The target is an EthD domain-containing protein from leotiomyceta, or possibly one domain of it: MVYNSTVLYPNDEGATFDLKYYVDVHMPIVMKYWSKHGLRGYQLINYDTSFDGSKRYNLGAILTWDSKESIKNAVADEASKNVFQDVPNFTNRRAHFLVGDFVANESHQ

The starting design is a 65-residue minibinder: MKLTKKQKEAVEILEEIVKFADDKKKAIIAVKNYLYQLKAQKYTDEDIKDVVEYLKENYEEIKKQ

In silico complex, binder last:
Amino acid sequence: MVYNSTVLYPNDEGATFDLKYYVDVHMPIVMKYWSKHGLRGYQLINYDTSFDGSKRYNLGAILTWDSKESIKNAVADEASKNVFQDVPNFTNRRAHFLVGDFVANESHQ
Amino acid sequence: MKLTKKQKEAVEILEEIVKFADDKKKAIIAVKNYLYQLKAQKYTDEDIKDVVEYLKENYEEIKKQ
Repeated sequence: MVYNSTVLYPNDEGATFDLKYYVDVHMPIVMKYWSKHGLRGYQLINYDTSFDGSKRYNLGAILTWDSKESIKNAVADEASKNVFQDVPNFTNRRAHFLVGDFVANESHQ
Repeated sequence: MKLTKKQKEAVEILEEIVKFADDKKKAIIAVKNYLYQLKAQKYTDEDIKDVVEYLKENYEEIKKQ
């Protein structure tokens, strides 16, 4: 059963985020090390606003994995240090991570 | 174990990673991997070592939560 990780990056005062690096450099690193563990792909979102006015996050990543075991194996691979050590190159914040099952998932072309 | 306030903040996030992992070996690898991103947050190598040792020593207690 496919599994999700959602990564949200804080937008508080002083937060920095290099979107071009994230798209052009970081996400290829992620696919390099995690596709073999069952990472299927990702969608990146640059949020315009939040309707409660909080604007806690301005960027998110939706990652789709083959299974819950896929992400468990990915983060427990010592080579995954290469993914996490790259994070300071595009942001000065730690992300908020959510993981979970897709309770309803429909694929259309 | 005596953790600084900053180290305790990291531990709170990492406890969830420990709970998510299948076993102690995988939990500690995942924690170490996650900690590599914290260098931009001014965590020192000693901070990282202390946090990892705390999570190792308290693994069973964390898993019971």

The site combines a helical stretch of the target, from Lys68 to Pro88, a loop containing Arg94, and the strand residues Tyr3, Phe97 and Val99. The binder meets it mostly with helix 2, joined by Ile13 and Phe20 of helix 1 and Asp22 in the connecting loop. All structures and binding effects here are computed, and none was measured. Each step alters the best design so far, called the parent, and every change is to the binder.

## Step 1: Position 33

Asn33→Leu, in helix 2, makes the design far less likely to bind, by the model. The asparagine hydrogen-bonds to the target's backbone at Val75, Asp77 and Lys81 and rests against Ser80 and Phe84. Leucine is similar in size but cannot make those bonds, which probably explains why no reliable pose emerges.

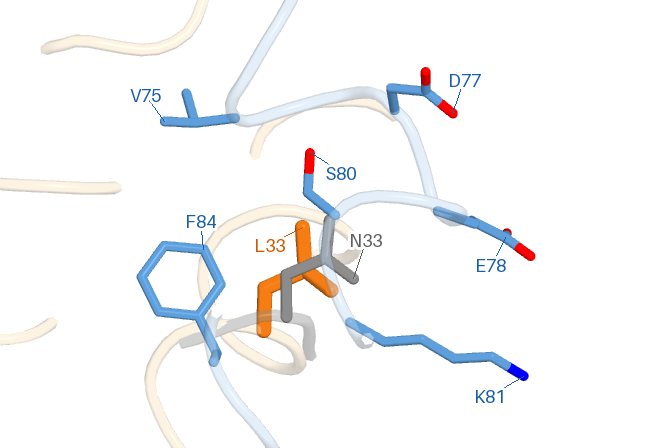
Asn33→Leu near the target's Val75, Asp77 and Lys81, with the old side chain gray, the new one orange and target residues blue. Here and below, any dashes link polar atoms that lie close in one sampled model; a bond that most other predictions lack is treated as absent in the text.

## Step 2: Position 41

With Gln41→Glu, further along helix 2, the design is expected to be a stronger binder. The glutamine touched the target's Arg93 and hydrogen-bonded to the Asn92 backbone. Glutamate keeps Arg93, bonds to the Arg94 backbone instead and forms a salt bridge with Arg94, so its negative charge seems to suit this basic loop. The binder's Gln37 also gains a hydrogen bond to the target's Ala95 backbone. This becomes the parent.

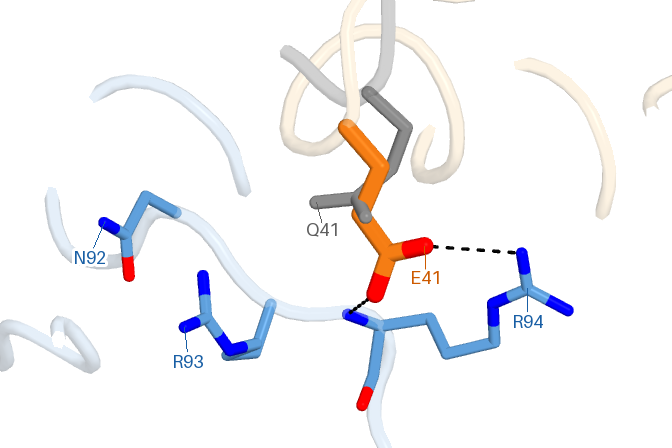
Gln41→Glu beside the target's Asn92, Arg93 and Arg94.

## Step 3: Position 30

Ala30→Val, in helix 2, gives a weaker expected binder. Alanine sits against the target's Val75, and valine also reaches Ala76, but the binder's Phe20 loses contact with the target's Tyr3. The branched side chain may push the surfaces apart. Alanine stays.

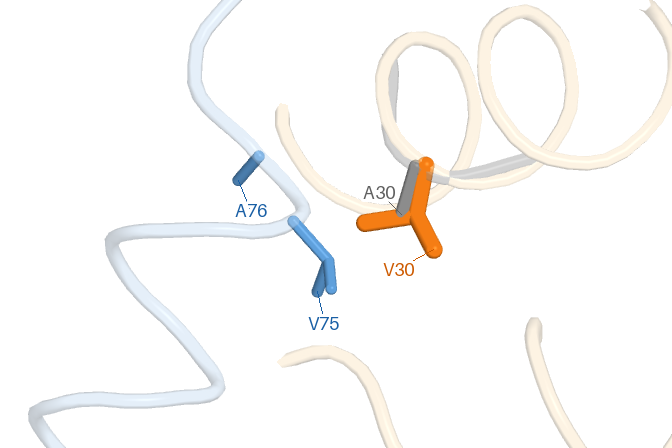
Ala30→Val with the target's Val75 and Ala76.

## Step 4: Positions 36 and 41

Together, Tyr36→Phe and Glu41→Gly leave the design less likely to bind, by the model. Phenylalanine keeps the tyrosine's contacts with the target's Lys81, Phe84 and Gln85, whereas glycine gives up the hold on Arg93 and Arg94. Losing the glutamate is the likelier cause, though the pair is not separated. Neither is kept.

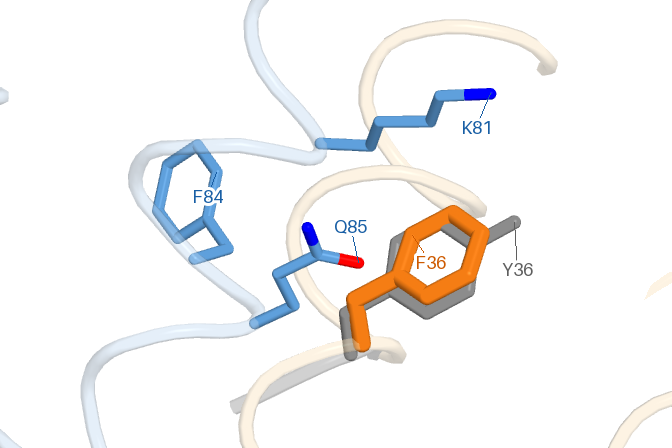
Tyr36→Phe against the target's Lys81, Phe84 and Gln85.

## Step 5: Positions 22, 29 and 33

The combination of Asp22→Glu, Ile29→Tyr and Asn33→Met is expected to be a far weaker binder, and the model cannot place it with confidence. In the parent, Asp22 forms a salt bridge with the target's Lys72, and Ile29 in helix 2 lies against Ala76 and Glu78. Methionine, like leucine earlier, cannot replace Asn33's hydrogen bonds, which alone might suffice. The parent stands.

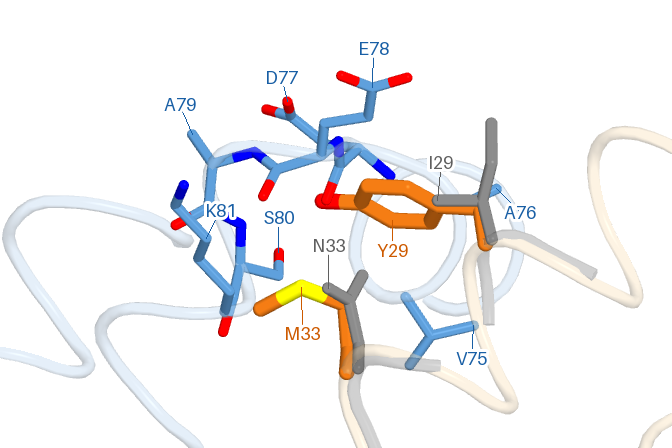
Asn33→Met and Ile29→Tyr, laid onto the parent's pose, along the target's Val75 to Lys81.

## Step 6: Positions 13, 22 and 30

By the model, binding is much less likely after Ile13→Trp, Asp22→Trp and Ala30→Val. Trp13 still touches the target's Arg94, while Trp22 trades the Lys72 salt bridge for packing on Glu69 and Lys72 and a hydrogen bond to Asn73. The binder's Phe20 again leaves Tyr3, and its Tyr34 and Gln37 lose their bonds to Ala95. Valine was unfavorable alone, and the tryptophans probably add to the cost. The set is dropped.

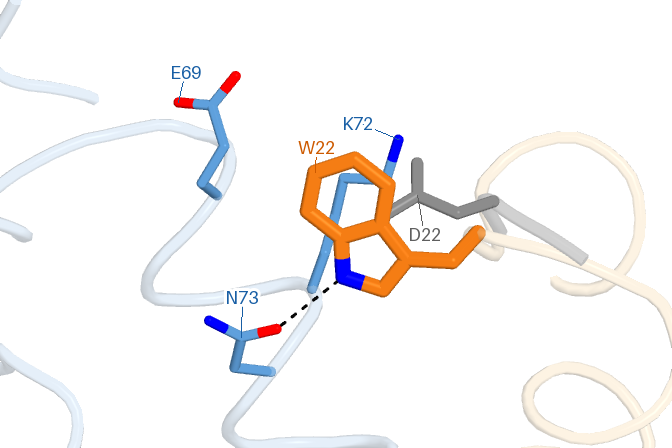
Asp22→Trp near the target's Glu69, Lys72 and Asn73.

## Step 7: Positions 17, 26 and 34

Ile17→Val, Lys26→Ser and Tyr34→Met yield a stronger expected binder. Position 17, in helix 1, makes no lasting target contact either way, and Ser26 only grazes the target's Ala76, where the lysine rested. Met34, in helix 2, gives up the hydrogen bond to Ala95 but touches Phe84 as well as Phe97. A flexible, nonpolar chain plausibly fits these rings well, though no change is tested alone. All three carry forward.

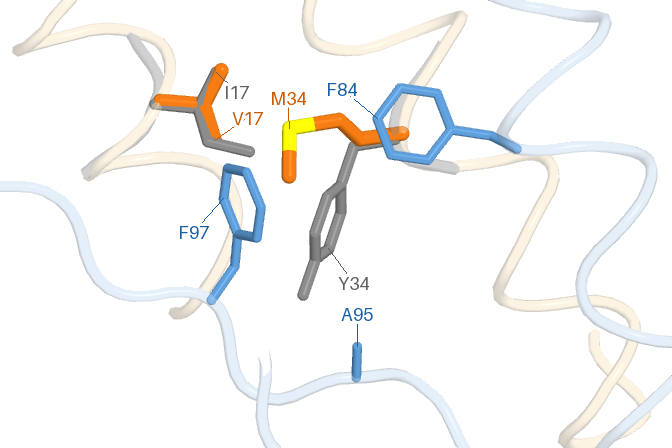
Tyr34→Met and Ile17→Val, with the target's Phe84, Ala95 and Phe97.

## Step 8: Position 37

Gln37→Trp, in helix 2, is expected to make a much weaker binder. Tryptophan keeps the glutamine's contacts with the target's Phe84, Val87 and Arg94 and extends to Phe97, but loses the hydrogen bond to the Ala95 backbone. The binder's Ala40 and Glu41 also slip off the target's Pro88 and Arg93, suggesting that the ring crowds its neighbors. Glutamine remains.

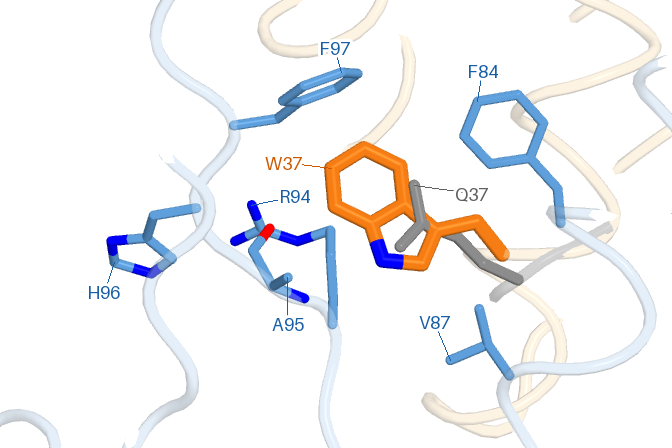
Gln37→Trp among the target's Phe84, Val87, Arg94, Ala95 and Phe97.

## Step 9: Positions 13 and 37

Pairing Ile13→Thr with Gln37→Asn makes the design far less likely to bind, by the model. Thr13 and the binder's Tyr43 gain hydrogen bonds to the target's Arg94, but Asn37 loses Phe84, Val87 and the Ala95 bond. Asparagine carries the same amide as glutamine on a shorter stalk, so reach may be the problem, although threonine could contribute. Both are discarded.

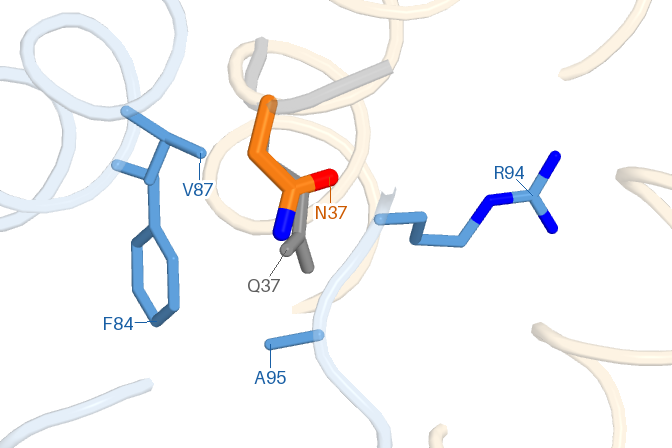
Gln37→Asn with the target's Phe84, Val87, Arg94 and Ala95.

## Step 10: Positions 29 and 39

A far weaker binder is expected from Ile29→Trp and Lys39→Phe, both in helix 2. Ile29 lay against the target's Ala76 and Glu78, while Lys39 only brushed Pro88. Tryptophan may be too bulky here, but without a dependable pose the contacts cannot show the cause. The parent is unchanged.

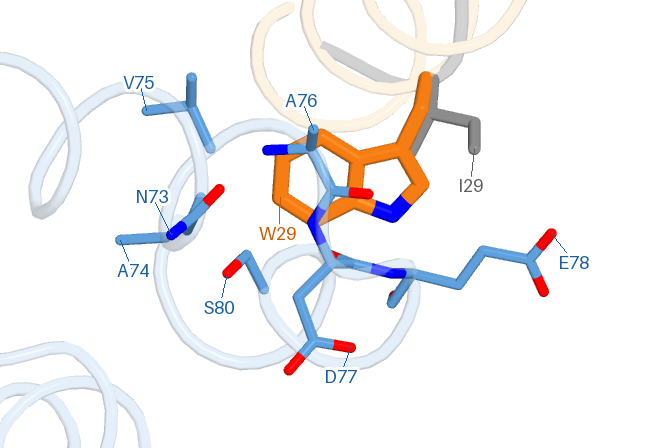
Ile29→Trp, laid onto the parent's pose, near the target's Ala76 and Glu78.

## Step 11: Positions 22, 26 and 29

With Asp22→Met, Ser26→Leu and Ile29→Asn, the design is much less likely to bind, by the model, and again has no convincing pose. Methionine removes the charge that paired with the target's Lys72, and asparagine puts a polar group where isoleucine packed by Ala76. Either could matter, as could the larger Leu26. None is retained.

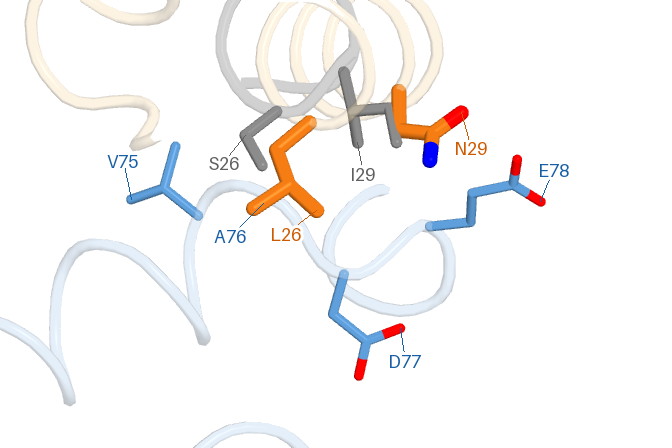
Ile29→Asn and Ser26→Leu beside the target's Val75 to Glu78.

## Step 12: Positions 30, 38 and 41

Ala30→Glu, Leu38→His and Glu41→Met produce a far weaker expected binder, whose placement is uncertain. Glutamate brings bulk and charge to the spot against the target's Val75, while the other changes replace side chains that held Arg94. Disturbing both parts of the interface may be too much, and the set is rejected.

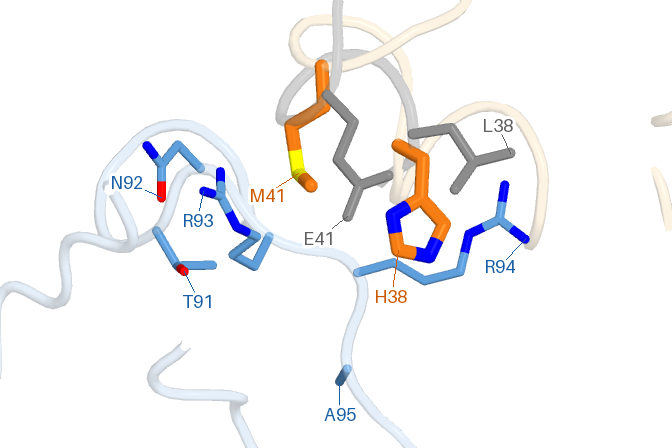
Glu41→Met and Leu38→His along the target's Thr91 to Ala95.

## Step 13: Positions 21 and 36

Ala21→Met with Tyr36→Leu is more likely to bind, by the model. Ala21, in the connecting loop, had no stable target contact, but methionine reaches the target's Lys72 and Val75. Leucine preserves the contacts with Lys81, Phe84 and Gln85, so these do not require a ring. The added packing may explain the gain, though either change could be responsible. Both enter the parent.

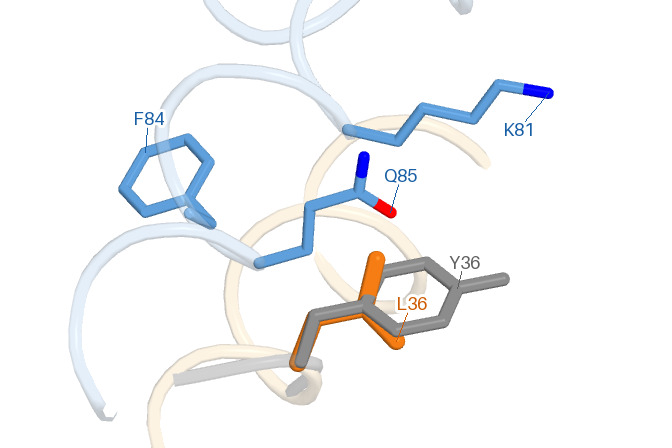
Tyr36→Leu against the target's Lys81, Phe84 and Gln85.

## Step 14: Position 40

After Ala40→Phe, in helix 2, the design is expected to be a weaker binder. The ring keeps alanine's contacts with the target's Pro88 and Asn92 and adds Arg93 and Arg94. However, the binder's Gln37 loses its Ala95 bond and Glu41 leaves Arg93, so the extra bulk seems to disturb more useful interactions. Alanine is kept.

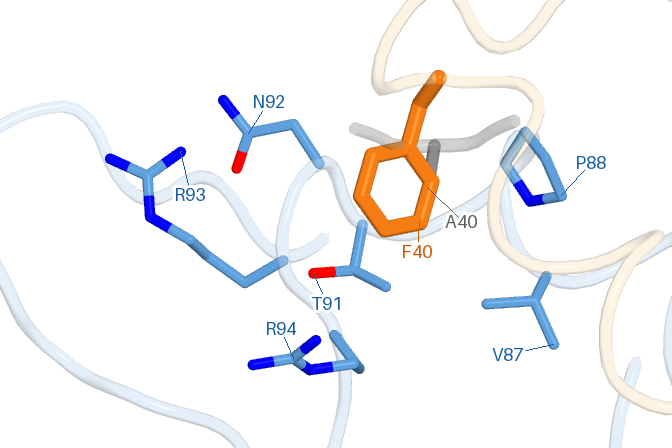
Ala40→Phe near the target's Pro88, Asn92, Arg93 and Arg94.

## Step 15: Position 13

Ile13→Gln leaves the design about as likely to bind, by the model. Glutamine rests on the target's Arg94 as isoleucine did. The binder's Tyr43 gains a hydrogen bond to Arg94 while Gln37 loses contact with Phe84, perhaps an even trade. The parent keeps isoleucine.

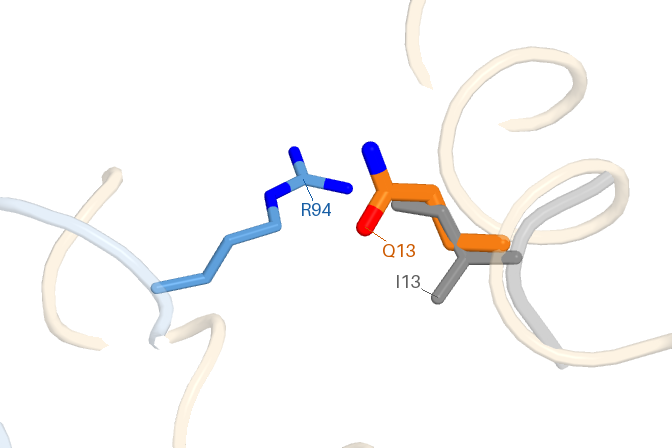
Ile13→Gln next to the target's Arg94.

## Step 16: Positions 36, 38 and 39

Leu36→Gly, Leu38→Lys and Lys39→His make for a much weaker expected binder. Gly36 loses the target's Lys81 and Phe84, and Lys38 no longer holds Arg94, possibly repelled by its like charge. His39 settles on Pro88, but the binder's Gln37 loses its Ala95 bond. Lost packing and glycine's tendency to loosen helices may both contribute. These changes are set aside.

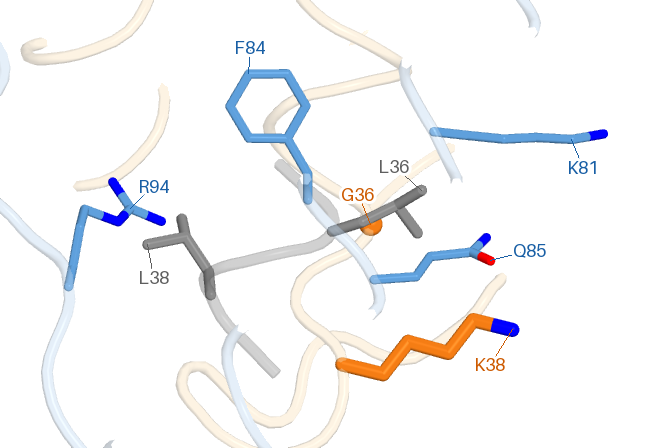
Leu36→Gly and Leu38→Lys with the target's Lys81, Phe84, Gln85 and Arg94.

## What the target wants

The best design comes from step 13 and carries Ile17→Val, Ala21→Met, Lys26→Ser, Tyr34→Met, Tyr36→Leu and Gln41→Glu. It is expected to be a far stronger binder than the start, with a confidently predicted interface.

Its sequence is: MKLTKKQKEAVEILEEVVKFMDDKKSAIIAVKNMLLQLKAEKYTDEDIKDVVEYLKENYEEIKKQ

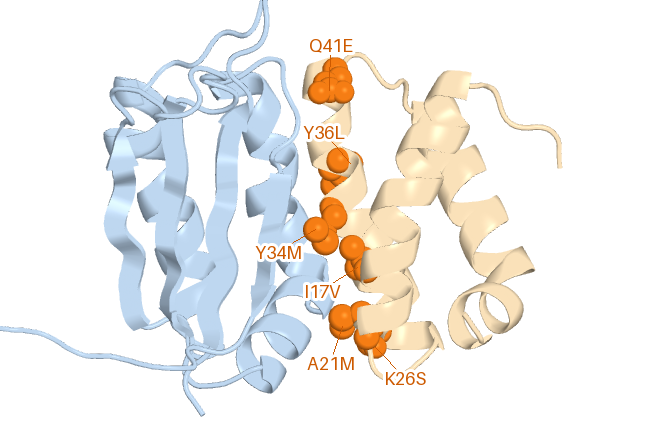
The final complex, with the target pale blue, the binder pale orange and side chains that differ from the start as orange spheres.

The predictions favor polar side chains that reach the target's backbone: Asn33 for Val75, Asp77 and Lys81, and Gln37 for Ala95. They also favor Glu41 at the Arg94 loop, although the final model shows its backbone hydrogen bond and packing without the earlier salt bridge. Asp22, paired with the target's Lys72, is a further plausible anchor.

Around these, the favored design uses nonpolar packing: Met34 and Leu36 on the target's Phe84, Leu38 on Arg94, Met21 on Val75 and Ile29 on Ala76. These were changed only in combinations, so their individual worth is uncertain. The binder's Phe20, lying across the target's Tyr3, Ile71 and Val99, was never varied, and position 13 tolerates glutamine.

The predictions favor keeping binder positions 30 and 40 small, and avoiding a nonpolar residue at 33 or a bulky ring at 37. On this surface, touching more of the target seems to be a poor bargain when it displaces a well-placed hydrogen bond.